Reading Antibody Variants Against TdcF

The target is the reactive intermediate deaminase TdcF: MSDSQVIRTDAAPAPAHTFSQGIRKGGMLQVSGQGPMDPETNKYIGEGDVRAQTRRTLENVKAILAAGGAGVEDVLMFRVYLTKREDFAAMNEVYGEFIAENVKSDQLPCRTTVFVDLPHEVMLVEIDALAVVG

The starting antibody Fv, with heavy (HC) and light (LC) chains each numbered sequentially: VH: EVQLVQSGAEVKKPGASVKVSCKASGYNLTEFTLHWVRQAPGQGLEWIGYINLAKGKITYRRKFQGRVTMTADTSTSTVYMELSSLRSEDTAVYYCARLIRGGGPGERDYWGQGTLVTVSS VL: DVQVTQSPSSLSASVGDRVTITCRSSQSVEYPDGIQLLSWYLHKPGKAPQLLIYEASIRASGVPDRFSGSGSGTDFTLTISSLQPEDFATYYCQQGFSRIWTFGQGTKVEIK

Predicted complex (target, then binder):
């Protein structure tokens, strides 16, 4: 059984004492659901602006992947959580731009998108990721 | 194991500069913010600023803006704090530290051993 | 800047005493999910500061259970339930909520 490694980075928003930013175990890296929080100010950004929120959220996920020794190209699955159906197209455009920037092959990650409530009223989007390294 | 090891004590004249080093081991320097904190004799702890290599962000307390410069050499895992135009009131023990803003599981901070900088005429 | 102010500046106490130190911030240090970005440190001359409490109430690794923290928003308390000989030190609250971090002025706990 490979050792488990808690992933911690100040390049992404700090976690609470009840969860990790990410866990790497046996070549798998699970990134906790990220929101559009600026890790420098501890504030959610882009109120009412799912494009800005999606970009910030994906950059937070990317930072945790990097701290765990993974790149976006190592992601098997992104899970996207939205609060509004009308935000899907805008989120998807930013997601597509992000993938084009970070994945150079035709081997795109899997994705699931659902509509849900989120823990803070400002949040329009939350994203988690599972990566496999090796 | 995470360790922060600082350079040795310095004696400087007013108007000079001092450059204190902080060598990090046991973690990737580029993943964590490193802070500098000082304590002058008879005074409390005073935060100077931080460097966040992952984001390329450096923040200084306003009092030190213009006199302090923080840099890093990732090849040697070393962060530097340079304080210029030294005054007698800059006499203090200077610490580098990996502080926490909010917690995570098993969270703790890490401090260097401190570097005494004495400014005397 | 977010300022944090401690009370008292010093106190005298005996081994076994219950000690309470307060910290007030000039604005709320509450993270959006209700987490308080307020820490408590112990500092002795010649040693690096030691983290005692983070998130206002969570003991750092290895800190004895006689230390406890409480509070939210702007008002916070550190309590030492039964003072031990090694607890005579200066205590600091510290906020990491804003981009500019600040320490309180310190509370010196002296032997009576």

All structures and binding effects here are computed, not measured.

Q: What do HC Gly104→Ser and HC Arg108→Met do together?

A: Predicted affinity is lower. In the parent, the best design so far, HC Gly104 grazes target Pro15, Ala16, His17 and Phe19, while HC Arg108 makes no lasting contact. The variant cannot be placed reliably on the target, so the cause is unclear.

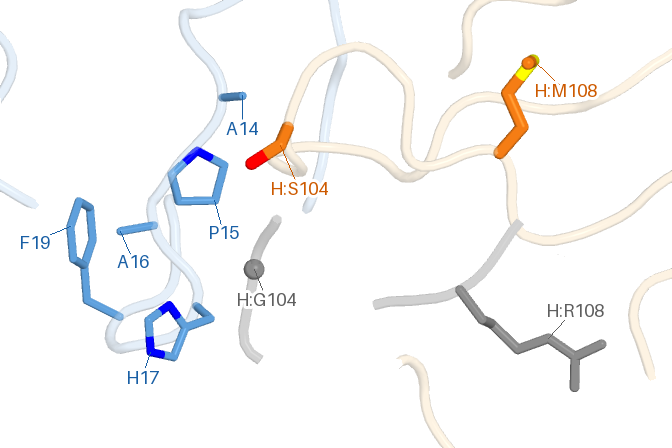
HC Gly104→Ser and Arg108→Met overlaid on the parent's pose, with old side chains gray, new ones orange, and target Ala14 to His17 and Phe19 blue. In every panel, a dashed line is a polar contact in that particular model; the description keeps to bonds found in a majority of the models.

Q: How does HC Tyr50→Trp fare?

A: The predicted effect is negative. Tyrosine rests against target Glu40 and hydrogen-bonds to it. Tryptophan is bulkier and lacks the hydroxyl, which may matter, but its modelled placement is too uncertain to tell.

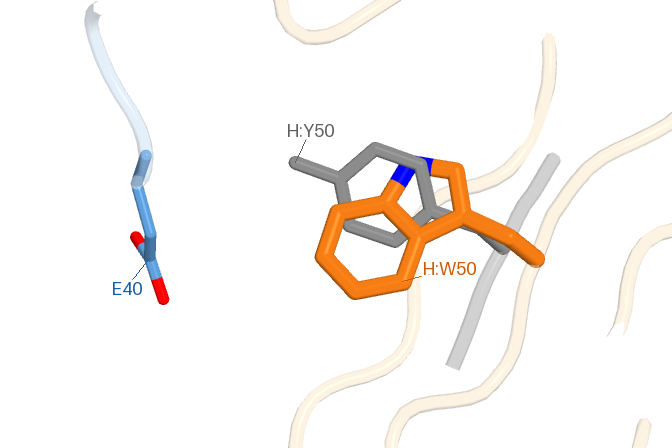
HC Tyr50→Trp beside target Glu40.

Q: What follows from HC Thr33→Arg?

A: Predicted affinity is much higher, and this variant becomes the parent. Arginine keeps threonine's packing and backbone hydrogen bond with target Asp10. It also reaches a second target loop, hydrogen-bonding to the Pro39 backbone and forming a salt bridge with Glu40. A long, positive side chain appears to suit this acidic patch.

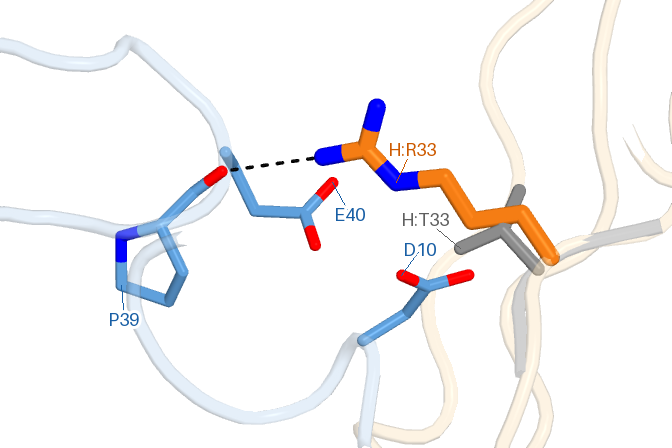
HC Thr33→Arg with target Asp10, Pro39 and Glu40.

Q: And HC Arg33→His?

A: Predicted affinity is lower, so arginine stays. Histidine holds on to target Asp10 and touches Glu40, but loses the salt bridge and the bond to Pro39. Being shorter and mostly neutral, it probably complements these acidic loops less well.

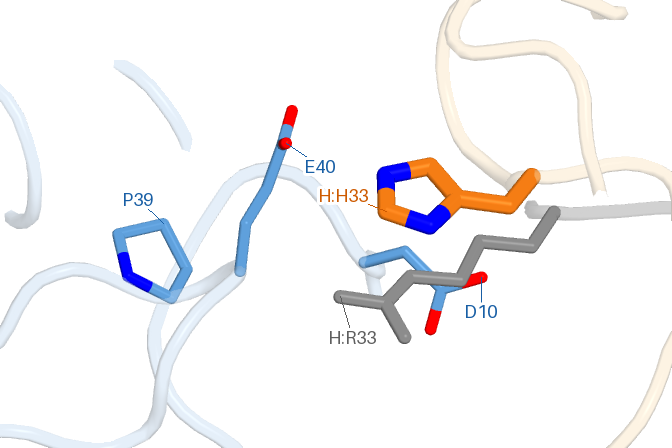
HC Arg33→His with target Asp10, Pro39 and Glu40.

Q: What does HC Asn52→Leu do?

A: The predicted effect is strongly positive, and leucine is carried forward. Asparagine hydrogen-bonds to target Glu40 and the Asp10 backbone, whereas leucine simply packs against Asp10. Nearby, HC Arg33 gains a salt bridge with target Asp10, and HC Glu31 settles against target Thr9. Polar groups must shed water to bond at an interface, so better packing may outweigh the lost hydrogen bonds.

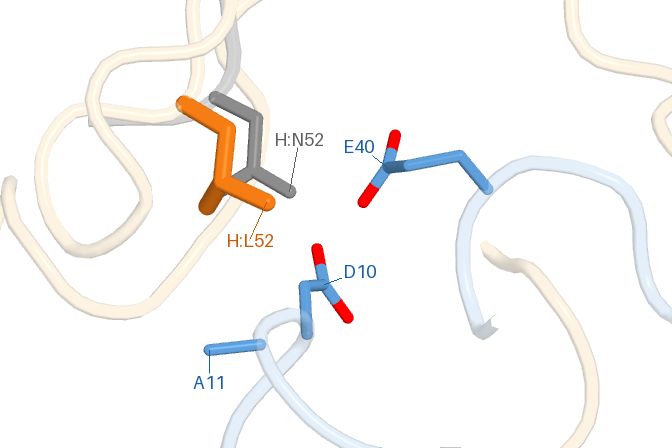
HC Asn52→Leu near target Asp10, Ala11 and Glu40.

Q: What about LC Arg99→Asn?

A: Predicted affinity is about the same, and the parent stands. Both residues make a backbone-to-backbone hydrogen bond with target Glu40, a link that needs no particular side chain. Asparagine's added packing there brings no evident benefit.

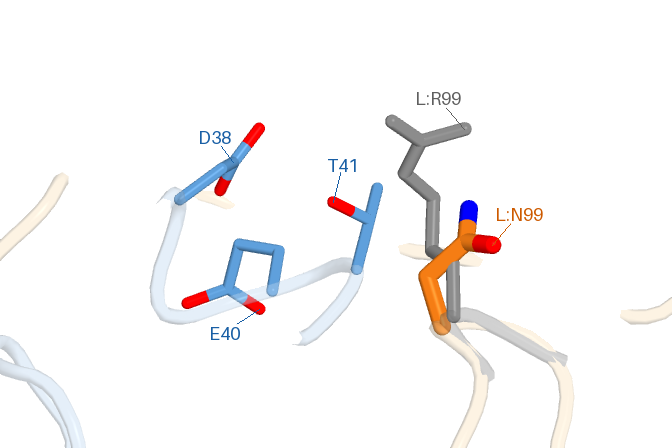
LC Arg99→Asn near target Asp38, Glu40 and Thr41.

Q: How does pairing HC Lys55→Leu with LC Ser98→Gly turn out?

A: Predicted affinity is higher, and both replacements enter the parent. Leucine keeps lysine's contact with target Ala11 while removing a positive charge near target Arg56, plausibly easing repulsion. LC position 98 only brushes the target before and after. The salt bridge to target Glu40 also passes from HC Arg33 to LC Arg99. Neither replacement is tested alone, so the credit cannot be assigned.

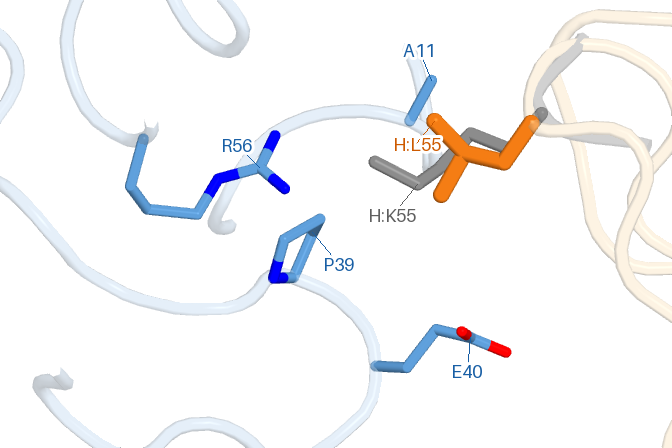
HC Lys55→Leu with target Ala11, Pro39, Glu40 and Arg56.

Q: What does HC Gly104→Ser do on its own?

A: Its predicted effect is negative. Glycine just skims target His17, and serine adds only faint contacts with Arg8, Pro15 and Ala16. Neighbouring HC Gly103 even gains a backbone hydrogen bond with target His17, so the contacts do not readily explain the result. The loop may favor a shape that glycine adopts more easily.

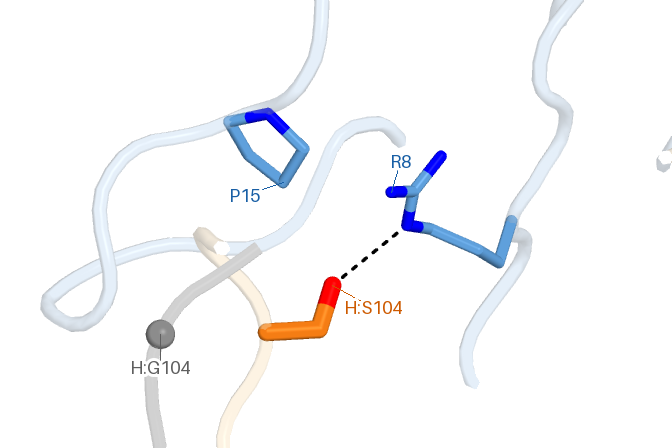
HC Gly104→Ser near target Arg8 and Pro15, with the parent overlaid on the variant's pose.

Q: What comes of HC Arg101→Phe with LC Asp33→Trp?

A: The predicted effect is roughly neutral, and neither is kept. Phenylalanine gives up arginine's hydrogen bonds to target Pro39, Glu40 and Asn42, but lies against Ala14 and Asn42 and bonds through its backbone to Arg8. Tryptophan retains aspartate's contact with target Ala16 and adds Phe19. Gains and losses may cancel.

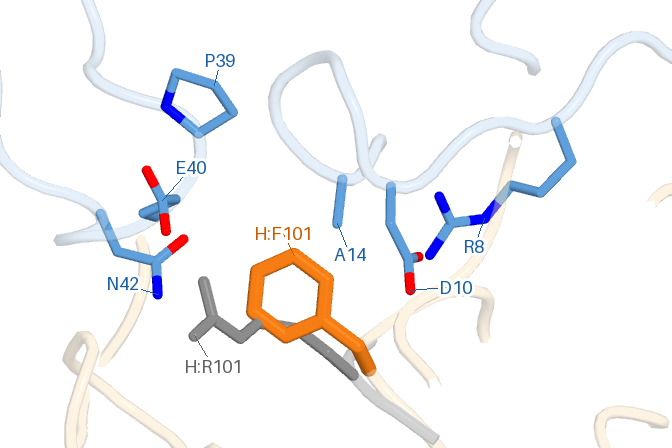
HC Arg101→Phe among target Arg8, Ala14, Pro39, Glu40 and Asn42.

Q: How does HC Leu55→Trp compare?

A: Predicted affinity is much lower. Leucine touches target Ala11, while tryptophan also bonds to that residue's backbone and spreads onto Pro39 and Glu40. HC Lys57 trades packing for a salt bridge at target Glu40, and HC Arg101 loses its hydrogen bond to target Asn42. These shifts hardly explain so large a drop, though the big ring may crowd the site.

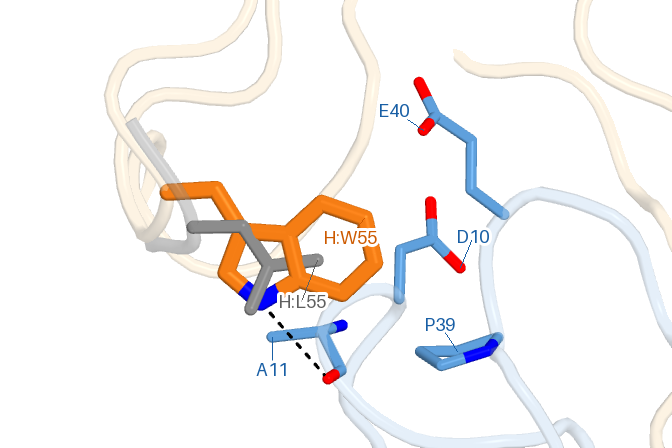
HC Leu55→Trp with target Asp10, Ala11, Pro39 and Glu40.

Q: What happens with LC Tyr31→Asn plus LC Ile58→Phe?

A: Predicted affinity hardly moves, and the parent is retained. Asparagine still touches target Asn42 but loses tyrosine's contacts with Ala14 and Met37. Phenylalanine leans on target His17, which isoleucine scarcely reaches. One replacement could offset the other, or both could matter little.

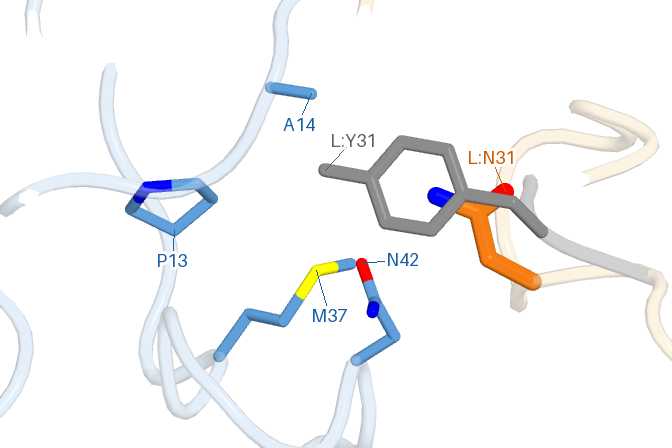
LC Tyr31→Asn near target Pro13, Ala14, Met37 and Asn42.

Q: What is the effect of HC Lys57→His?

A: There is essentially no change in predicted affinity, so lysine remains. Both side chains rest against target Glu40, and histidine adds a hydrogen bond to it. That bond may merely make up for the lost positive charge.

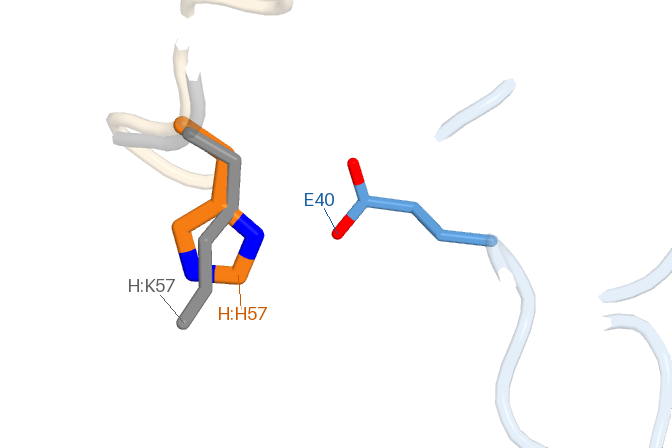
HC Lys57→His beside target Glu40.

Q: How about HC Arg101→Asn?

A: The predicted effect is close to neutral, and arginine is kept. Its links to target Pro39, Glu40 and Asn42 give way to a hydrogen bond from asparagine's backbone to target Arg8. This suggests that the arginine contributes less than its contacts imply.

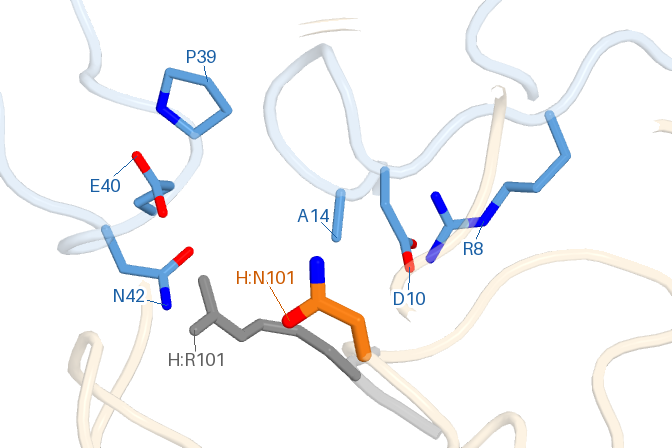
HC Arg101→Asn among target Arg8, Pro39, Glu40 and Asn42.

Q: Where does HC Arg33→Lys lead?

A: Predicted affinity stays about level, leaving the parent in place. Lysine keeps the packing and backbone bond with target Asp10, but not the salt bridge or the bond to Pro39. HC Arg101 drops its own hydrogen bonds to target Pro39, Glu40 and Asn42 and pairs with Asp10 instead, which may compensate.

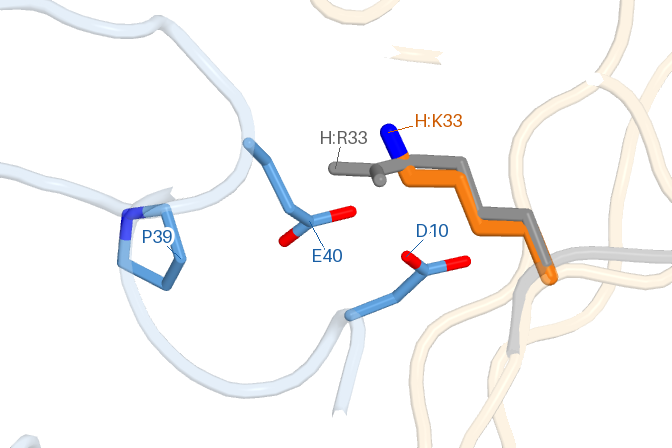
HC Arg33→Lys with target Asp10, Pro39 and Glu40.

Q: What does HC Glu31→Arg bring?

A: The predicted effect is negative, and glutamate stays. The backbone bonds to target Thr9 and Asp10 survive, but the side chain's hydrogen bond and packing with Thr9 disappear. Arginine's new bond to the target Ala67 backbone apparently does not repay that loss.

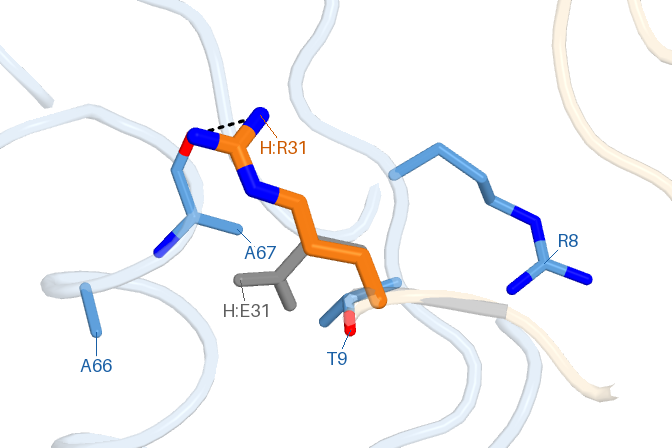
HC Glu31→Arg near target Arg8, Thr9, Ala66 and Ala67.

The best design overall carries HC Thr33→Arg, HC Asn52→Leu, HC Lys55→Leu and LC Ser98→Gly. Its interface is modelled with confidence, and its predicted affinity is much higher than the starting design's.

Its sequence is: VH: EVQLVQSGAEVKKPGASVKVSCKASGYNLTEFRLHWVRQAPGQGLEWIGYILLALGKITYRRKFQGRVTMTADTSTSTVYMELSSLRSEDTAVYYCARLIRGGGPGERDYWGQGTLVTVSS VL: DVQVTQSPSSLSASVGDRVTITCRSSQSVEYPDGIQLLSWYLHKPGKAPQLLIYEASIRASGVPDRFSGSGSGTDFTLTISSLQPEDFATYYCQQGFGRIWTFGQGTKVEIK

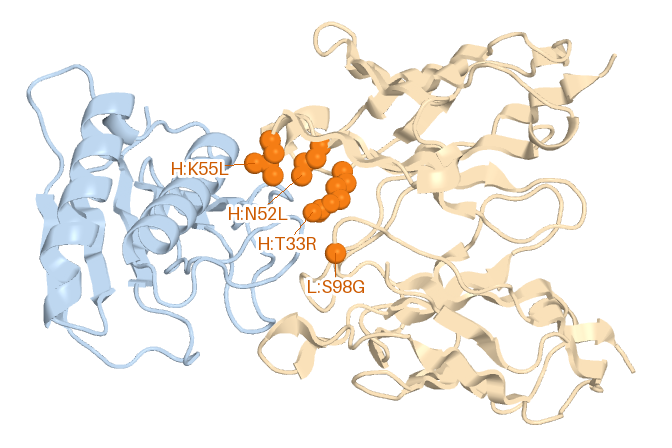
The whole final complex, with the target pale blue, the binder pale orange and side chains that differ from the start as orange spheres.

The predictions favor a binder that engages the target loops around Asp10 and Glu40. The clearest preferences are a long, positive side chain at HC 33, either arginine or lysine, and leucine over asparagine at HC 52. They also favor keeping HC Glu31 against target Thr9, HC Tyr50 against target Glu40, and glycine at HC 104. At HC 55, a moderate, uncharged side chain looks suitable, although leucine's gain is seen only alongside LC Gly98.

HC 57, HC 101 and LC 99 touch the target but tolerate the replacements tried. The choices to avoid are tryptophan at HC 50 and especially HC 55, threonine or histidine at HC 33, arginine at HC 31 and serine at HC 104. Extra contacts alone are a poor guide to predicted affinity for this target.